User: The target is a bacterial enzyme, ribosomal RNA small subunit methyltransferase I.

Target sequence: MATLFVVGTPIGNLEDITLRALRVLKEVDLILCEDTRVTKRLLSRYDIETSTMSYHAQSKLAKVDKILSLLGEGKNVAIVSDAGTPCISDPGMLLVSQVLERLPLVKIVPIPGPSALVTALSATGISVAEFTFLGFLPHKKGRETLFKEIASSSRVMAFYESPHRVEKSLEALEKFCGAERRIIVARELTKIYEEFVRGTVPEVRTHFAENPDRVRGEFVVIISPRGRLIEDGE

Starting minibinder, 83 residues: RILELAKEAMQVVDDNDDLTDSQMRFLERRRLNVIDWVRDGKNEFDRPILIEQFDEMIEIFTDLGQKEIVAYLKEIKKEIKNA

Here is the predicted structure of the unmutated complex.
């Protein structure tokens, strides 16, 4: 019986790979990856020679059918993303959905591993027992509506952002949430230059304006709820 | 050169009304790969991988009829090969 493994991988430090992930990646017949450059560095570091195939949001439907055919033939397949836990904010969810629908006898087995989202949330210092994760924000349609939702939310809101767009997103946060809304921006998680930037939206914007060399890599942006003040023990 | 072309290409992408968010994000991620490659010293291990990624992008966006984006992708690919 074939198995599709959903494998968590490091988010910036190769030491964060789990022992179980290493075994699974060595033993499967095929590794699906988003960016082969990123995945090959991990595989090379741990002497993993397993075949890879790219699978991303723009992959053709024929590739999905090929993957399902391999699973139907009894081949074991692992899916990874560029960093962290796949199938959360990437196209792997479609593959999982297709396997569940079309190959119900195939097992889907998650292999625990890193998540930039959870890693960032754990170090915020605010109550994150309840949060809403928005993935990457839309570029155009629905973007303004989403910032209005963030502004009015009674829960912690979190999203991922790229260095290309982070300044624009911070500008929008200031516009819709106001100059007093507090946020936490995490960057370079698990790397040497790991940083948590905390403050009001304008304070965070000033930080990056004064340190443009720090507008690199991907960002986890965490927004405190509307109307919440810093706790008295500040 | 490569950094200038990548910046111009992203403006064309940002102004395009026919791209989905998924398509725009895909292009943004691949542009970052090239920017990082240039900033990290244009190592020879990554060069053929980047060329392959650009070939894939060119095919995808040609099929979508995105002529201006494809033109930029071809020019960046040429610069990657010559760098």

What is the site like?

Reply: It is mostly loops. The target offers acids (Glu34, Asp35, Asp82, Glu218), bases (Lys60, Lys140, Arg165, Arg216 and the helical Arg37), and rings to pack against, including Phe136, His139, Pro163 and His164. The binder meets it mainly through helices 2 and 3, helped by helix 1 and the following loop. All structures and binding effects discussed here are computed, not measured.

User: What does D21H+R29N+E56S do to the starting binder?

Reply: The mutant ranks worse, so the start remains the baseline. Originally, Asp21 in helix 2 hydrogen-bonds to target His139, Arg29 forms salt bridges with target Asp82 and Glu218, and Glu56 in helix 3 hydrogen-bonds to target His56. Removing these charges may weaken those pairings, but the mutant cannot be placed reliably.

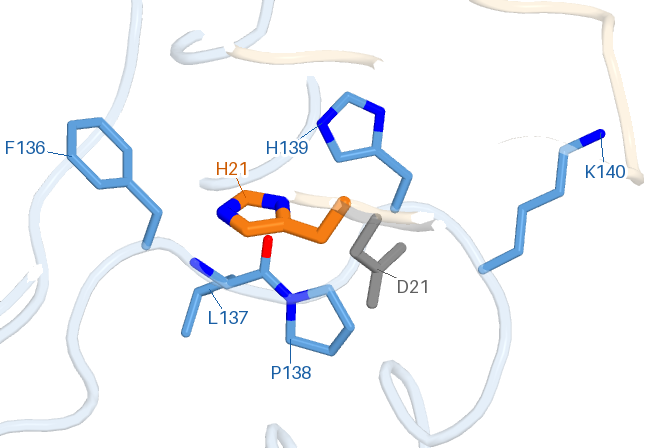
D21H near target Pro138 and His139, with the old side chain gray, the new one orange and target residues blue. Here and below, any dashes link polar atoms that lie close in one sampled model; the text follows the consensus of the predictions, so the two can differ.

User: And R25W+F26T+E56Y?

Reply: It comes out far behind in the prediction. In the baseline, binder Arg25 rests against target Phe136, while binder Phe26 and Glu56 both meet target His56. Losing one aromatic side chain and adding two elsewhere could spoil that fit, though there is no trustworthy pose to show how.

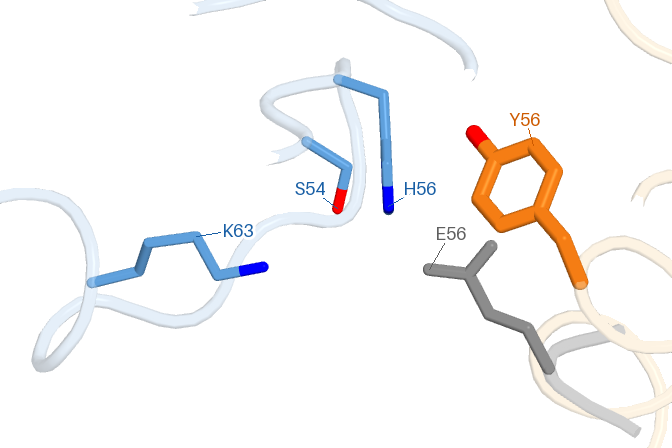
E56Y beside target Ser54, His56 and Lys63.

User: How does M24I+N33F fare?

Reply: It ranks about the same and is not kept. In helix 2, Ile24 lies against target His139 as methionine does. Phe33 gives up asparagine's hydrogen bond to target Asp35 but packs against target Asp35, Arg37 and Val38, so added packing may offset lost polar bonding.

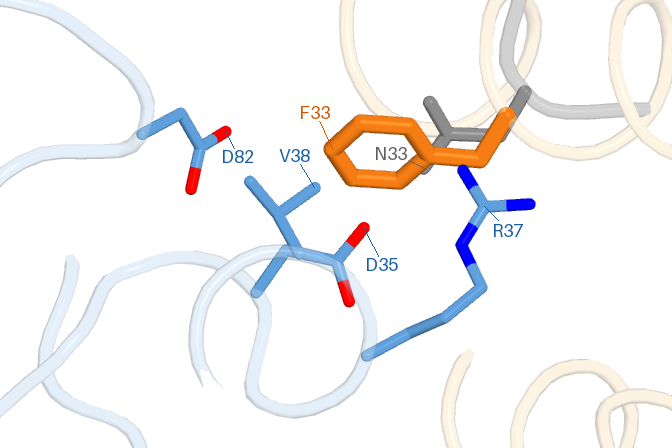
N33F among target Asp35, Arg37, Val38 and Asp82.

User: What about L50F?

Reply: This swap is predicted to stabilize the complex greatly, and the mutant becomes the baseline. Leu50 in helix 3 has no lasting target contact, whereas Phe50 reaches target Arg37. An aromatic face suits arginine's flat, positive end, which plausibly explains the gain. Elsewhere, binder Glu28 gains packing against target Arg165 and binder Asp36 a salt bridge to target Arg216, while binder Asn33 loses its hydrogen bond to target Arg37.

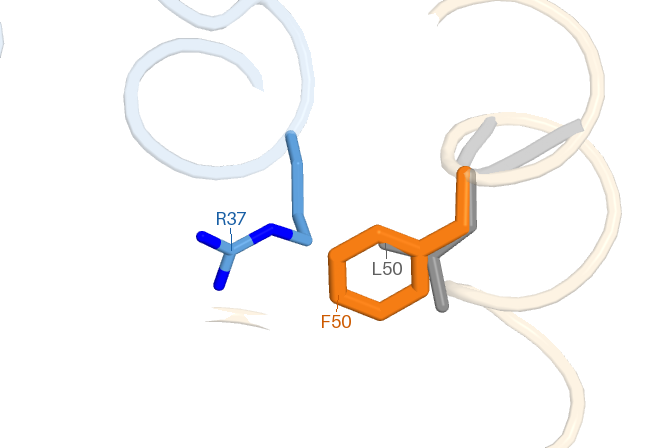
L50F beside target Arg37.

User: What happens with R29K+F54H?

Reply: The mutant ranks better, and both swaps carry forward. In helix 2, Arg29 pairs with target Glu34 and Glu218 in the outgoing baseline; Lys29 pairs with target Asp82 instead, keeping a positive charge among the acids. Position 54 in helix 3 has no steady target contact either way. Neither swap can be credited alone.

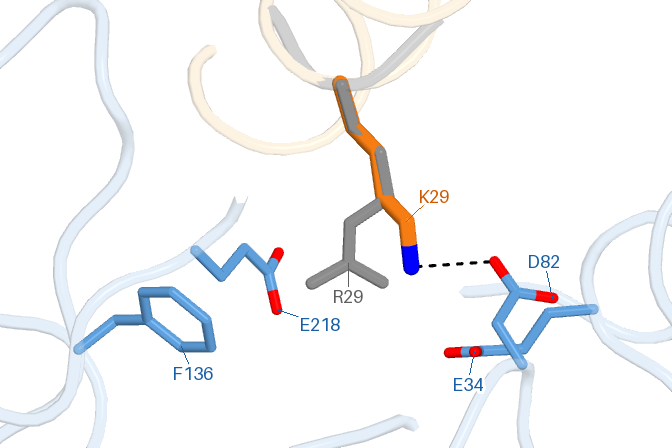
R29K among target Glu34, Asp82, Phe136 and Glu218.

User: And Q53T?

Reply: By the model, it is far less likely to bind. Gln53 in helix 3 hydrogen-bonds to target Asp35, which Thr53 only grazes. Threonine can donate a hydrogen bond too, but is probably too short here. Binder Glu28 also loses its packing against target His164 and Arg165. Gln53 stays.

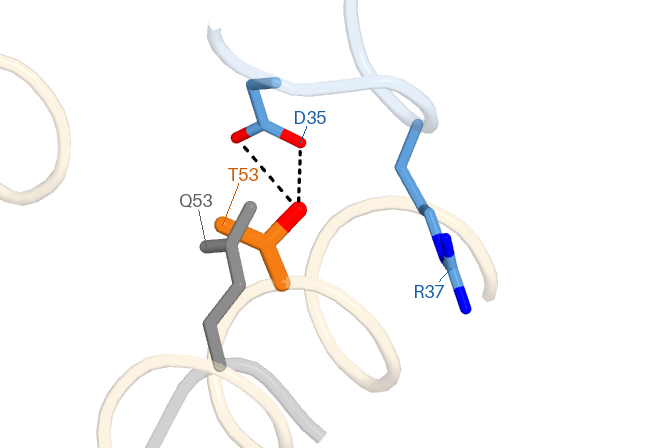
Q53T near target Asp35 and Arg37.

User: How about Q23L+E28K?

Reply: That pair ranks far worse and is dropped. In the baseline's helix 2, Gln23 lies against target Gln58, while Glu28 hydrogen-bonds to target Ser162 and packs against target His164 and Arg165. A lysine near that arginine may be repelled, but the mutant's pose is uncertain and either swap could contribute.

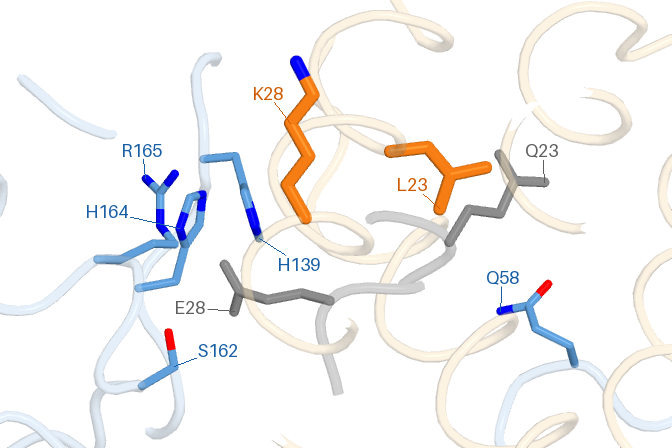
Q23L+E28K laid onto the baseline's pose, with target Gln58, Ser162, His164 and Arg165.

User: What does D17Q+L32F do?

Reply: It is predicted to destabilize the complex severely, so the baseline holds. Binder loop residue Asp17 forms a salt bridge with target Lys140, which neutral Gln17 hardly reaches. In helix 2, Leu32 fits against target Pro163 and His164, but Phe32 keeps only the proline. Binder Glu28 also loses contact with target Arg165. Both lost charge and altered shape may matter.

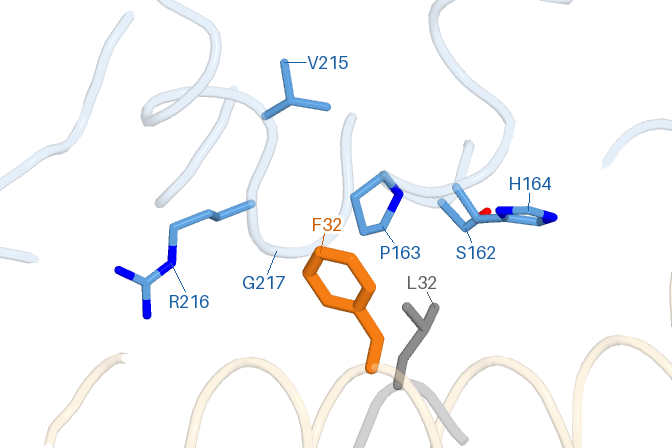
L32F near target Pro163, His164 and Arg216.

User: And D15E?

Reply: The prediction is essentially level, and Asp15 stays. Either acid at this helix 1 position only brushes target Lys140, so extra length seems to offer little. Binder Asn16 loses its backbone hydrogen bond to that lysine without evident cost.

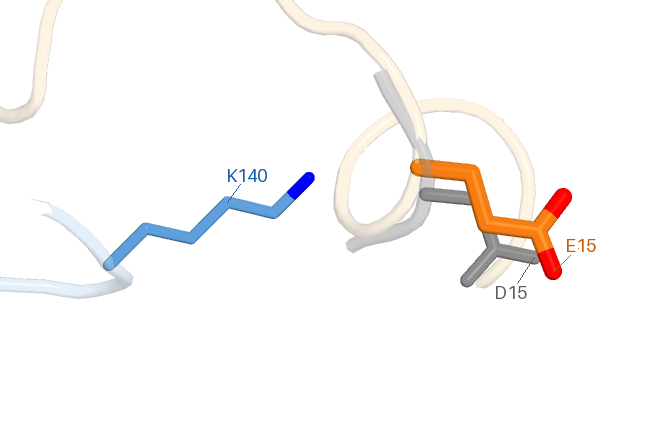
D15E beside target Lys140.

User: What about V38A in the binder?

Reply: It ranks about the same and is not adopted. Neither valine nor alanine at this helix 2 position holds a contact with the target, consistent with little effect from trimming it.

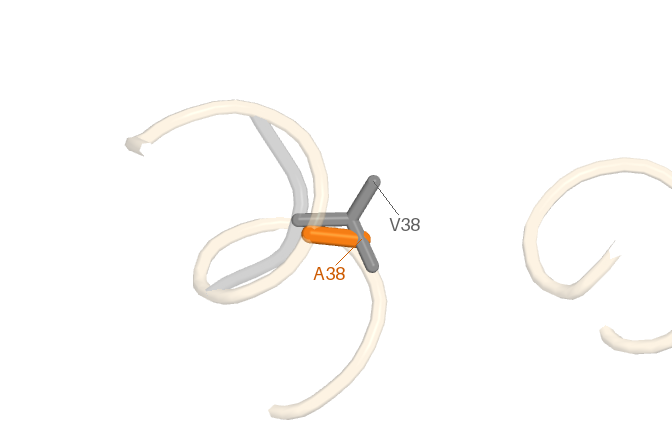
V38A, with no target residue close enough to draw.

User: How does D36E+N43D compare?

Reply: By the model, it is about as likely to bind, leaving the baseline unchanged. Glu36 in helix 2 preserves aspartate's salt bridge to target Arg216. In the binder's loop, Asp43 turns a glancing contact with target Arg41 into a salt bridge. Some packing appears nearby, while binder Asp21 loses a hydrogen bond to target His139. Salt bridges often add little, because pairing charges costs them contact with water.

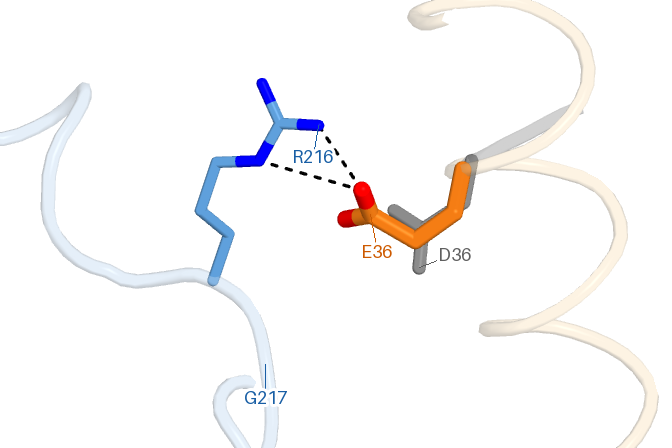
D36E beside target Arg216 and Gly217.

User: What does E28K do alone?

Reply: It falls far behind in the prediction, so Glu28 stays. Binder Lys28 loses glutamate's contacts with target Ser162, His164 and Arg165 and merely skims target His139. Binder Asp14 also lets go of target His164. This swap is thus enough for a large predicted loss, plausibly because a positive charge suits the surroundings of target Arg165 poorly.

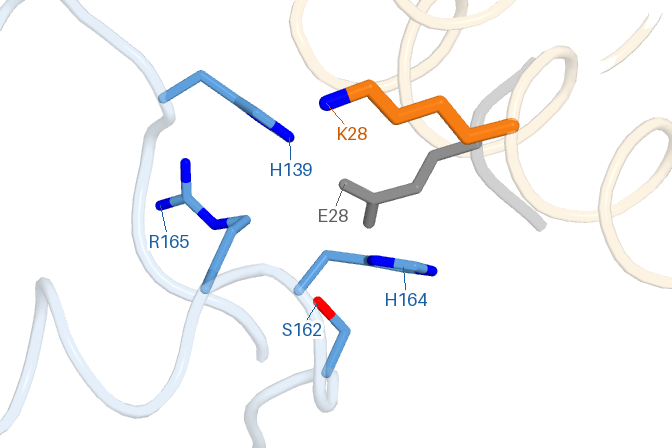
E28K among target His139, Ser162, His164 and Arg165.

User: And R30T+I49V?

Reply: The ranking hardly moves, and neither swap is kept. Thr30 in helix 2 loses arginine's salt bridge to target Asp35, while Val49 in helix 3 maintains isoleucine's packing against target Arg37. That bridge appears dispensable, at least in this combination.

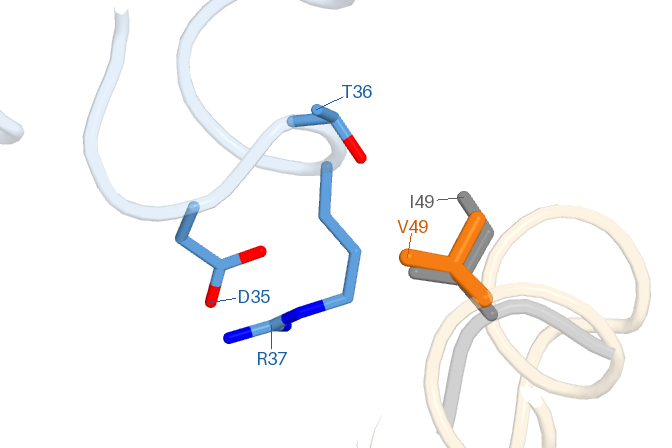
I49V near target Asp35, Thr36 and Arg37.

User: What comes of R31H+K42I+R47K?

Reply: This mutant comes out ahead in the prediction and becomes the baseline. The swaps sit in helix 2, the following loop and helix 3, respectively, and none steadily touches the target before or after. Binder Asp21 loses a hydrogen bond to target His139. The contacts do not explain the gain.

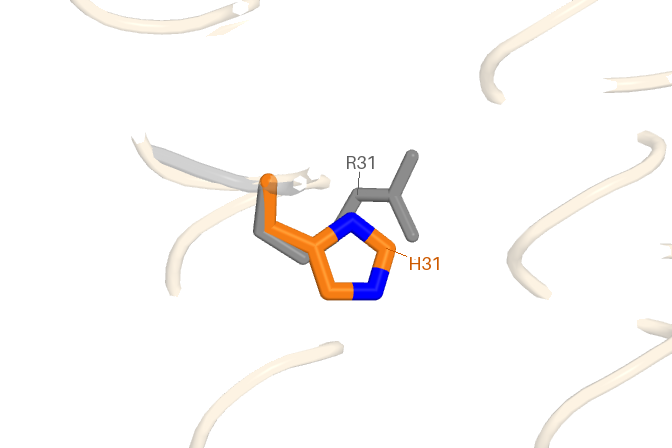
R31H, with no target residue near enough to show.

User: How about E28L+L32K?

Reply: It ranks worse and is set aside. Binder Leu28 still packs against target His164 but lacks glutamate's hydrogen bond to target Ser162 and its contact with target Arg165. Binder Lys32 keeps target Pro163 but loses His164. Binder Asp36 and Asp40 also lose their salt bridges to target Arg216, perhaps because the new lysine competes for these acids.

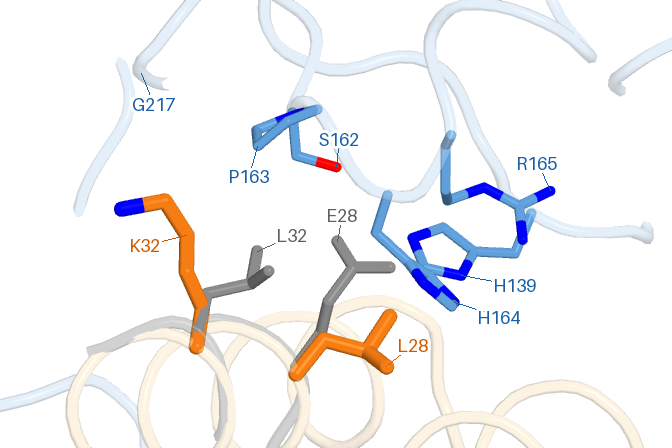
E28L+L32K near target Ser162, Pro163, His164 and Arg165.

User: And D14Q+E28D+K29E?

Reply: Together they are predicted to destabilize the complex, so the baseline stands. In helix 1, Gln14 retains the backbone hydrogen bond to target Lys140 but loses aspartate's bonds to target His164 and Arg165. The shorter binder Asp28 hydrogen-bonds to target His139 and His164 instead of Ser162. Binder Lys29 pairs with target Glu218 in this baseline, whereas Glu29 puts a negative charge near target Glu34 and Asp82. Repulsion is plausible, though its share is unknown.

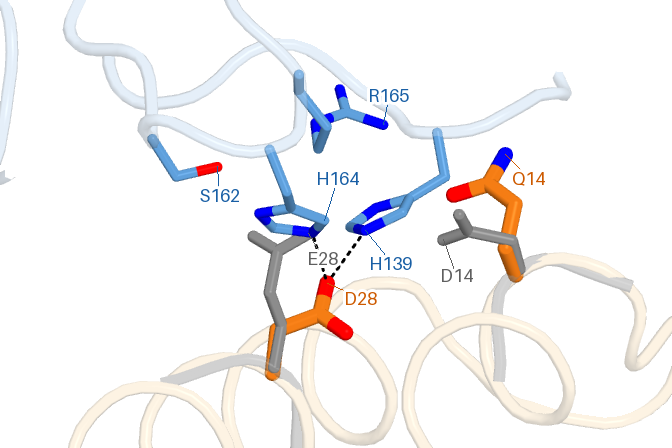
D14Q+E28D among target His139, Ser162, His164 and Arg165.

User: What about M10N+F50D+Q53E?

Reply: The model makes this mutant far less likely to bind, and it is discarded. Its placement is unreliable, so only the old contacts offer clues. Met10 in helix 1 packs against target His164, and binder Phe50 against target Arg37; both become small and polar. Binder Gln53 hydrogen-bonds to target Asp35, which a glutamate would probably repel.

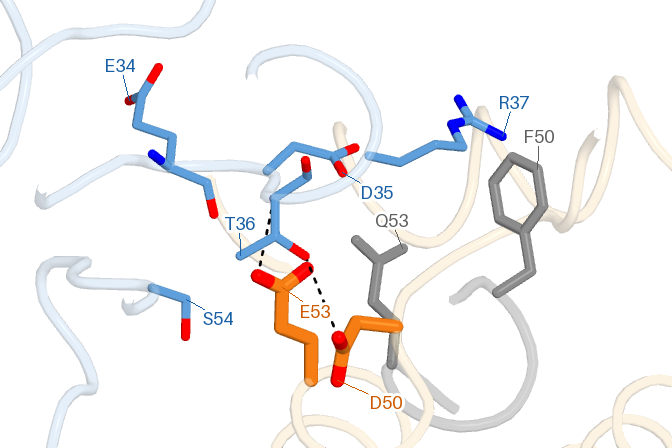
F50D+Q53E near target Glu34, Asp35 and Arg37.

User: How does R25M+L32M do?

Reply: It ranks worse and is not kept. In helix 2, Met25 preserves arginine's packing against target Phe136 and adds target His139, to which binder Glu28 gains a hydrogen bond. Binder Met32 touches target Pro163 but loses His164, as phenylalanine and lysine do. Leucine's shape may therefore matter, although position 32 is never changed alone.

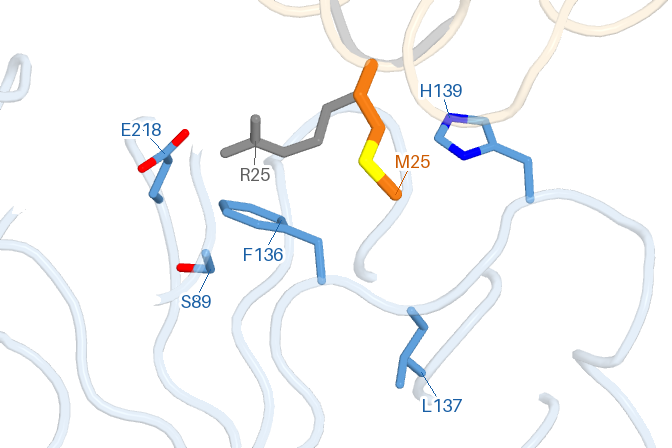
R25M near target Phe136, His139 and Glu218.

User: Which design is best overall?

Reply: The one carrying R29K+R31H+K42I+R47K+L50F+F54H. It ranks far better than the start, and its interface is predicted with confidence.

Final sequence: RILELAKEAMQVVDDNDDLTDSQMRFLEKRHLNVIDWVRDGINEFDKPIFIEQHDEMIEIFTDLGQKEIVAYLKEIKKEIKNA

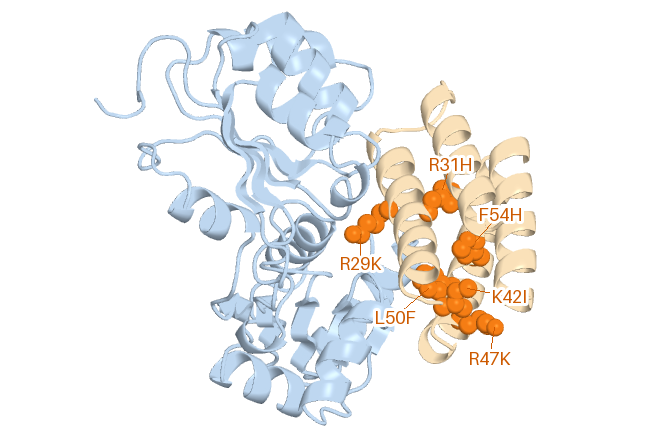
The final complex, with the target pale blue, the binder pale orange and side chains that differ from the start as orange spheres.

User: What does this target want from a binder?

Reply: Single swaps give the clearest evidence. The predictions favor an aromatic ring at binder position 50 against target Arg37, a hydrogen-bonding side chain with glutamine's reach at 53 for target Asp35, and glutamate at 28 beside target Ser162, His164 and Arg165.

Combined swaps suggest, less firmly, a positive residue at binder position 29 among the target's acids, leucine at 32 against target Pro163 and His164, and aspartates at 14 and 17 facing target Arg165 and Lys140. The final interface also uses binder Met10, Arg25 and Phe26 for packing, and binder Asp36 and Asp40 to pair with target Arg216.

The predictions disfavor lysine at binder position 28 and threonine at 53. More tentatively, they argue against acids at 29, 50 or 53 and against replacing binder Leu32. An added salt bridge at the binder's loop position 43 brings no evident predicted gain.